# Fitting a minibinder to the helices of exodeoxyribonuclease 7 small subunit

The site on exodeoxyribonuclease 7 small subunit posed a problem of mixed chemistry: a long helical surface of aliphatic and aromatic side chains, interspersed with lysines and glutamates. A binder had to cover the greasy parts while leaving the charged groups access to water or a partner. All structures and binding outcomes here were computational estimates, and none was measured.

Target sequence: MAEKKNLSFEEALEKLEASAECLKSDQISLEEALKSFEKGIEYYNKCSSILNNAKQKIEVYSKE

Starting 94-residue minibinder: MSPKQRRMIQKISKELEFLIKVTLKFIPIIVKNVPKDPKKKKSALNHLTKIRIDANKNISDLQNSPHKKQYKKVVKKLIYLDKKADEAIKEILN

Structure prediction before any mutation:
Amino acid sequence: MAEKKNLSFEEALEKLEASAECLKSDQISLEEALKSFEKGIEYYNKCSSILNNAKQKIEVYSKE
Amino acid sequence: MSPKQRRMIQKISKELEFLIKVTLKFIPIIVKNVPKDPKKKKSALNHLTKIRIDANKNISDLQNSPHKKQYKKVVKKLIYLDKKADEAIKEILN
Repeated sequence: MAEKKNLSFEEALEKLEASAECLKSDQISLEEALKSFEKGIEYYNKCSSILNNAKQKIEVYSKE
Repeated sequence: MSPKQRRMIQKISKELEFLIKVTLKFIPIIVKNVPKDPKKKKSALNHLTKIRIDANKNISDLQNSPHKKQYKKVVKKLIYLDKKADEAIKEILN
């Protein structure tokens, strides 16, 4: 399920944590582990982007 | 500092701490899975390097912020995250 658009930070973080939990399980197949690994990296990048945008807004307010 | 600025700083700090916490869980899993699929080695290294770049950018930005004191705790966690990502890169390159 690729809901890349309009994910809130909390939603992206939950998906990142879920991907990490999936990878901890030795019960999943190697193929499923690879898919979950790629999804986890995608959600990490989304979280990082959201935080960078929010941080920039604070810096603008702080300067003037 | 306005009450609004204080709330935004507290929110960003909390969210960043959560991202660090989850990312720290993810790093050893990346290391564990690289030997199982060597073609993912380059992708894993690229992502760990991006984690380090993002962490160091955040450290620099927060330490140069007028609100540096409010970010002191999360900066320490970012330094720890960078250290763990560096160790992971070295382990994969072993």

Each step made one substitution in the parent, meaning the best binder up to that point, and was judged against it.

## Around the target's C-terminal end

Step 1 was N58L, in binder helix 2, where the asparagine had hydrogen-bonded to target K55. Given this substitution, the model expected diminished binding, and the parent was kept. The variant could not be placed reliably on the target, so its contacts were unknown. Leucine's side chain cannot accept a hydrogen bond, which may have left the lysine short of a partner.

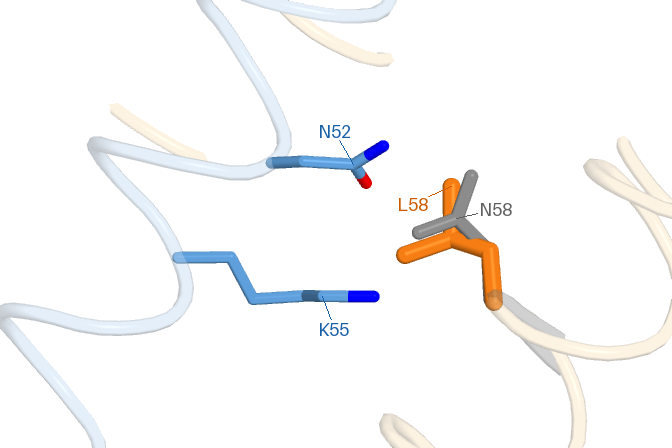
N58L near target N52 and K55, with the variant laid onto the parent's pose, the old side chain gray, the new one orange and target residues blue. These views use one predicted model apiece and draw its polar contacts as dashes; the text goes by what most predictions agree on, which may be fewer bonds.

Step 2, I9Y, changed a helix 1 isoleucine that rested against target I58. Predicted binding stayed about level, so the isoleucine remained. Tyrosine met the same target residue, while binder H67 lost its hydrogen bond to target S62. The larger ring apparently fitted without finding anything more to grip.

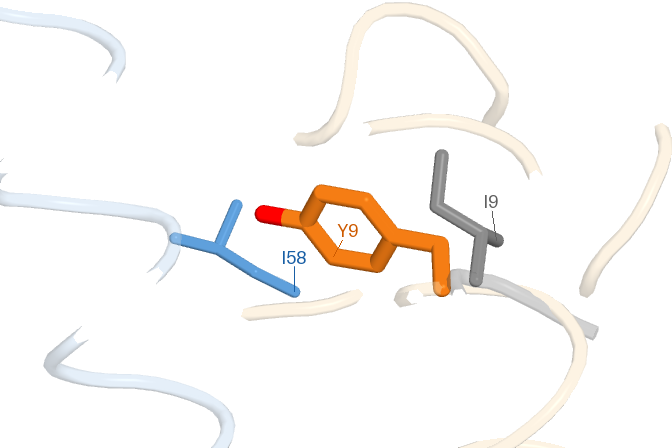
I9Y beside target I58.

Step 3, S65R, replaced a binder loop serine that only grazed target E59. The predicted outcome was a loss of affinity, and the substitution was dropped. No trustworthy bound arrangement emerged, so the contacts could not explain why an arginine near a glutamate fared poorly.

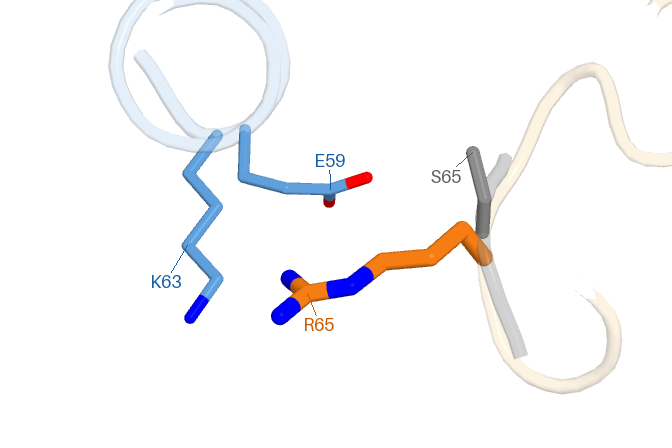
S65R near target E59 and K63, with the variant laid onto the parent's pose.

Step 4 was I12F, in helix 1, where isoleucine had touched target A54 and I58. Here the model expected greatly improved binding, and the variant became the parent. Phenylalanine lay against target L51, K55 and I58. Elsewhere, binder M8 reached target K57, while binder H47 packed against target Y44 and binder D54 hydrogen-bonded to it. The broad ring probably filled the space between two aliphatic residues and a lysine's hydrocarbon stem, perhaps seating both binder helices better.

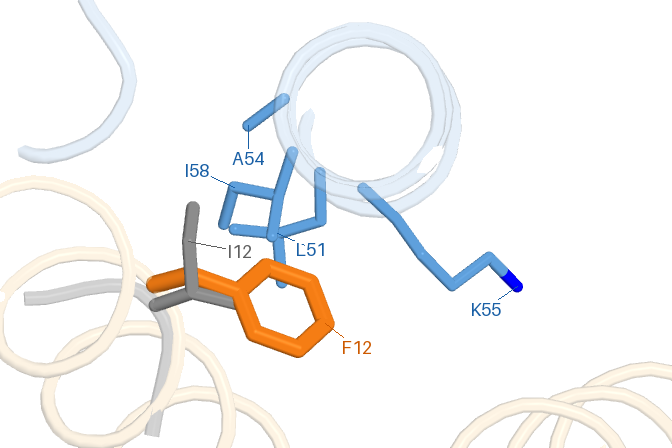
I12F among target L51, A54, K55 and I58.

## Along helix 1 and the following loop

Step 5, V22I, enlarged a helix 1 valine that sat against target L13, L16 and E17. Computed binding hardly moved, and valine was kept. Isoleucine had the same neighbors, and hydrogen bonds appeared from binder N33 to the target L23 backbone and from binder K50 to target N45. Valine seemingly covered this patch well enough already.

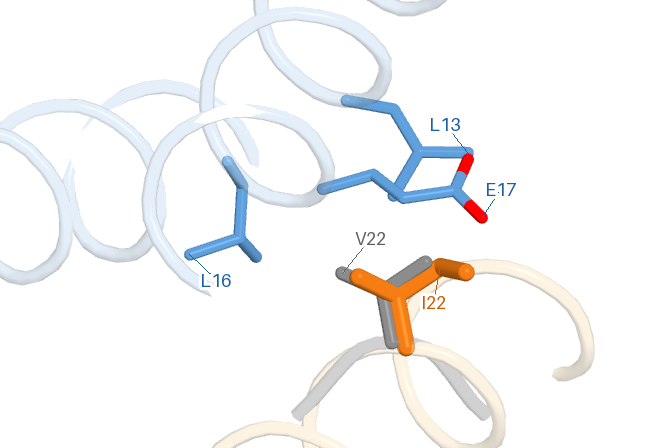
V22I against target L13, L16 and E17.

Step 6, I9V, shortened the helix 1 isoleucine facing target I58. The prediction was essentially no change in affinity, so the parent stood. Valine still reached I58, and binder M8 picked up target Y61. Together with the tyrosine result, this suggested a position tolerant of different sizes.

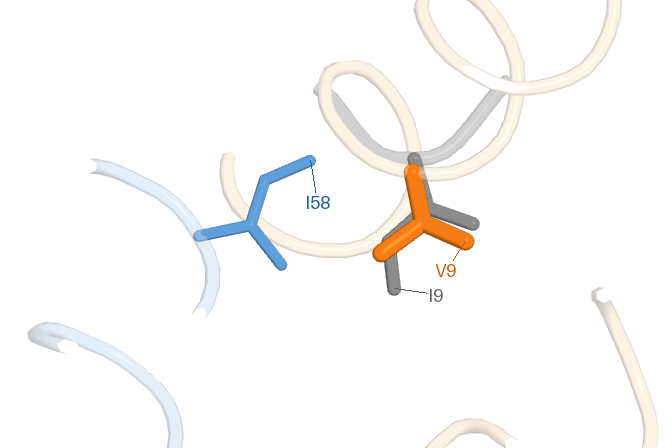
I9V beside target I58.

Step 7 was Q5A, early in helix 1, where glutamine had leaned on target Y61 and hydrogen-bonded to target S62. Given alanine, the model expected roughly unaltered binding, and it was not adopted. Alanine kept the Y61 contact without the hydrogen bond, while binder M8 and H67 gained packing against target Y61 and S62, respectively. Either the bond was worth little or that packing made up for it.

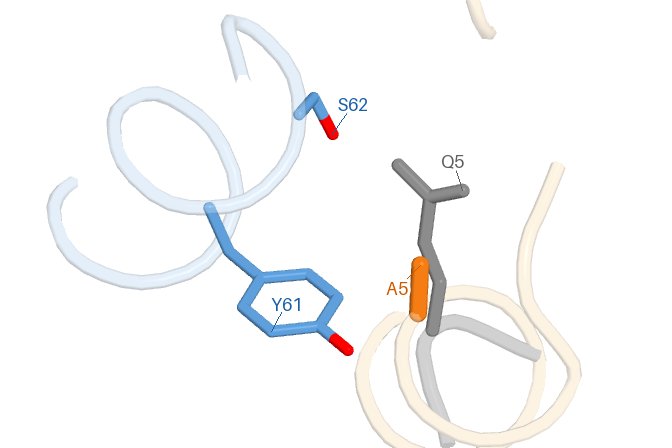
Q5A near target Y61 and S62.

Step 8, D37M, changed an aspartate in the loop after helix 1 that had scarcely reached target L34. Predicted binding went up, and this variant, still carrying F12, became the parent. Methionine settled against target A33, L34 and F37. A flexible nonpolar chain likely suited that hydrophobic patch better than a carboxylate, which is costly to take out of water.

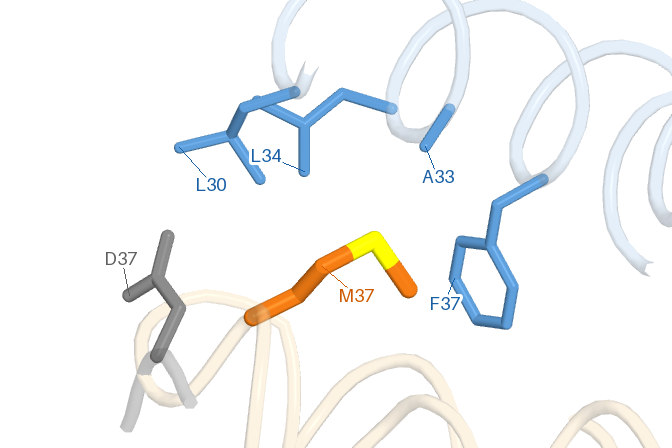
D37M near target L30, A33, L34 and F37, with the old binder laid onto the new pose.

## Helix 2 and the middle of helix 1

Step 9, S60E, altered a helix 2 serine with no lasting contact to the target. The computed affinity was about the same, and serine stayed. Glutamate found no steady partner either, so its charge presumably remained in solvent.

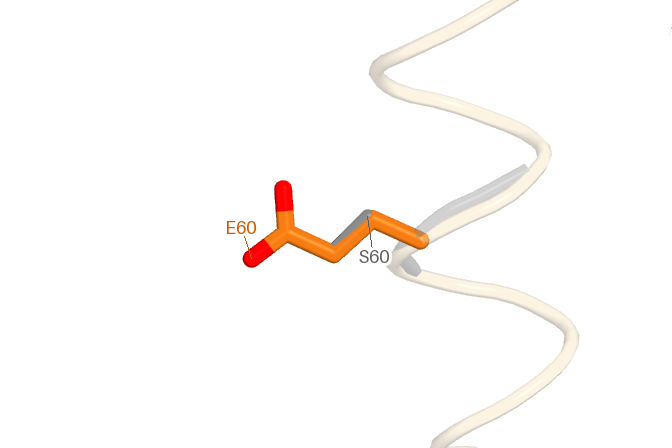
S60E, with no target residue close enough to be drawn.

Step 10 was E15L, in helix 1. The glutamate had packed against target F9 and, in the starting design, lay near the like charge of target E10. With leucine, the model expected weaker binding, and the parent was retained. Leucine kept F9 and added target L51, so the contacts did not explain the loss. Removing an apparent charge conflict was no guarantee of a better prediction.

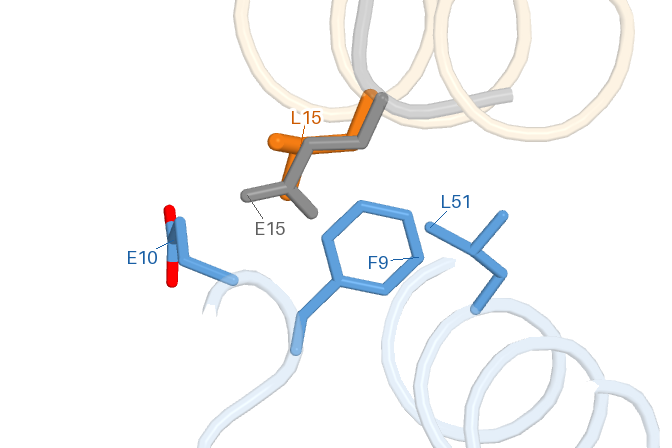
E15L near target F9, E10 and L51.

Step 11, F12V, replaced the helix 1 ring that spanned target L51, K55 and I58. Modelled binding went down, so phenylalanine stayed. Valine touched target A54 and I58, as isoleucine had, and packing was lost between binder K40 and target F37 and between binder D61 and target K55. Both branched aliphatic residues seemed to lack the ring's reach toward L51 and K55.

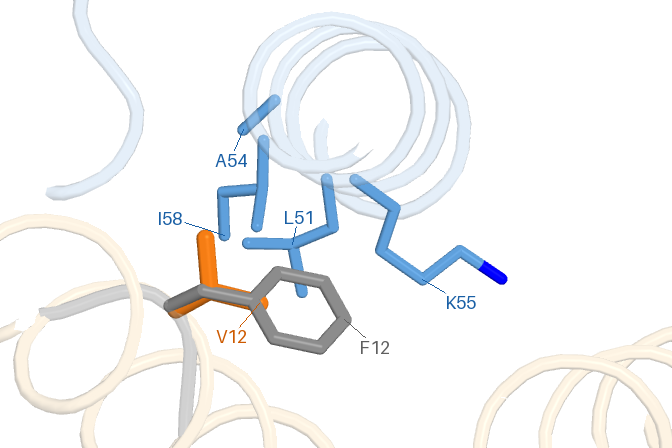
F12V among target L51, A54, K55 and I58.

Step 12, K50N, shortened a helix 2 lysine that both lay against target N45 and hydrogen-bonded to it. No real change in affinity was predicted, and lysine was kept. Asparagine preserved the hydrogen bond but not the packing, suggesting that neither length nor charge mattered much here.

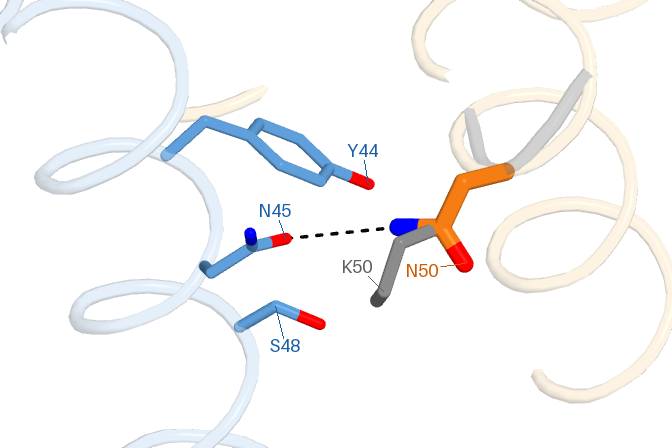
K50N near target Y44, N45 and S48.

Step 13 was D61Y, in helix 2, where aspartate had packed against target K55 and formed a salt bridge with it. Given tyrosine, the model expected much the same binding, and the parent stood. The new side chain contacted target K55 and E59 and hydrogen-bonded to the K55 backbone, while binder K50 lost its packing against target N45. The new interactions may simply have balanced those given up.

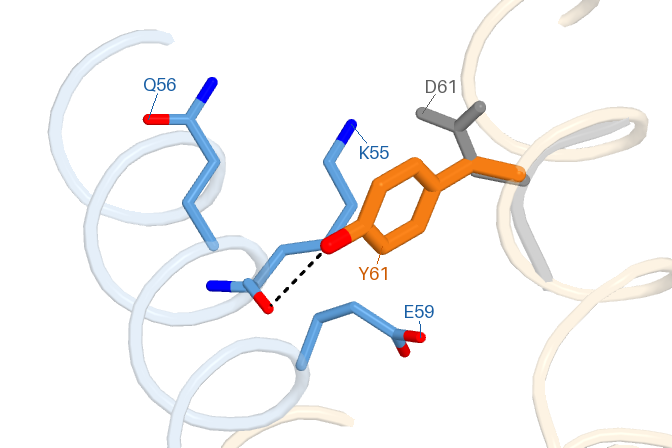
D61Y near target K55, Q56 and E59.

## Helix 1 from end to end

Step 14, K4R, exchanged a lysine near the start of helix 1 that rested on target Y61. Predicted binding stayed put, and so did the parent. Arginine kept that contact and added a hydrogen bond to Y61. At the rim of the interface, competition from water probably made such a bond worth little.

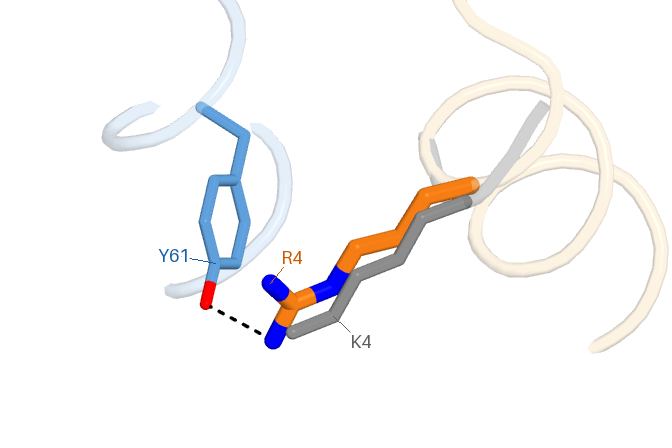
K4R beside target Y61.

Step 15, L19I, changed a central helix 1 leucine nestled among target F9, Y44, C47 and L51. The predicted outcome was lower affinity, and leucine was retained. Isoleucine kept the other neighbors but lost F9. Since the two residues are isomers, shape was the likely cause: branching nearer the backbone seemed to leave the side chain short of that ring.

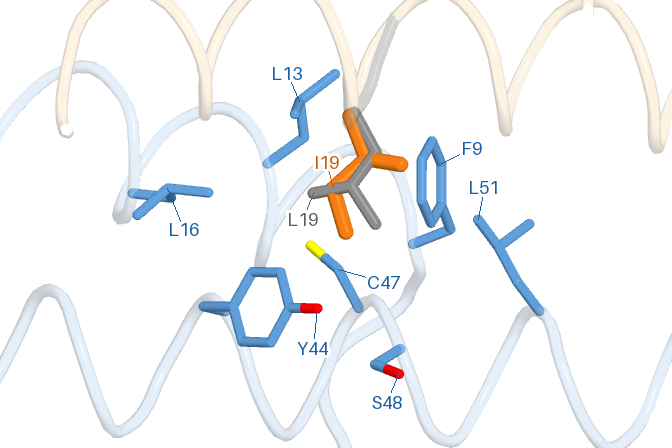
L19I with surrounding target residues, including F9, Y44, C47 and L51.

Step 16 was I29A, late in helix 1, where isoleucine had touched target A20, L23 and K24. With alanine, the model expected improved binding, and the substitution joined F12 and M37 in the parent. Alanine gave up A20 but kept L23 and K24. Meanwhile, binder F26 reached target I41, and binder K32 hydrogen-bonded to the target K24 backbone. Less bulk may have let this end of the helix settle more snugly.

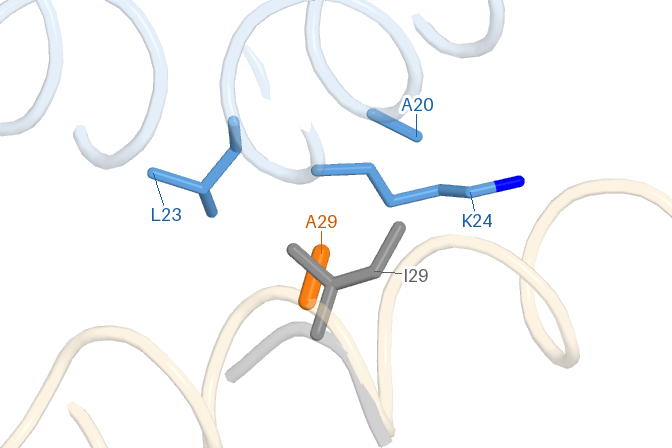
I29A against target A20, L23 and K24.

Step 17, K25R, replaced a helix 1 lysine that formed a salt bridge with target E17. Computed binding held about steady, and lysine stayed. Arginine maintained the bridge and also lay against E17, so either positive side chain appeared to serve.

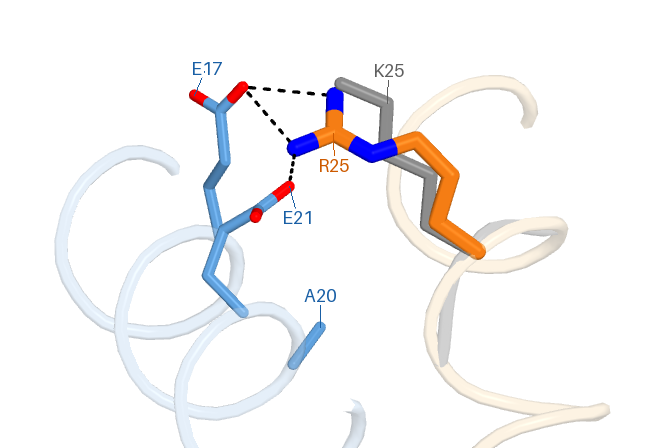
K25R near target E17, A20 and E21.

## The interface as a whole

The best design came from step 16 and carried I12F, D37M and I29A. It was predicted to bind far better than the start, with a confidently modelled interface.

Final sequence: MSPKQRRMIQKFSKELEFLIKVTLKFIPAIVKNVPKMPKKKKSALNHLTKIRIDANKNISDLQNSPHKKQYKKVVKKLIYLDKKADEAIKEILN

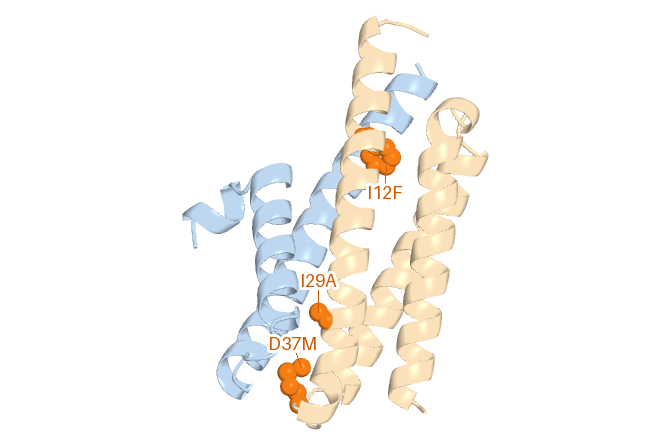
The final complex, with the target pale blue, the binder pale orange and the side chains changed by I12F, I29A and D37M as orange spheres.

The predictions favored a nonpolar face on binder helix 1, with each side chain fitted to its spot. That meant an aromatic ring at position 12 against target L51, K55 and I58, leucine at 19 reaching target F9, and a small residue at 29 beside target L23 and K24. Binder V22 and F26 filled in between, and methionine at loop position 37 extended the coverage to target A33, L34 and F37.

Around that face, the favored design kept polar partners: a positive charge at binder position 25 for target E17, and binder K50, D54 and N58 hydrogen-bonding to target N45, Y44 and K55, respectively. The alternatives tried at binder positions 4, 5, 9, 22, 25, 50, 60 and 61 made little predicted difference, even when they added contacts. The binder choices to avoid, by these predictions, were valine or isoleucine at 12, isoleucine at 19 or 29, aspartate at 37, leucine at 15 or 58, and arginine at 65.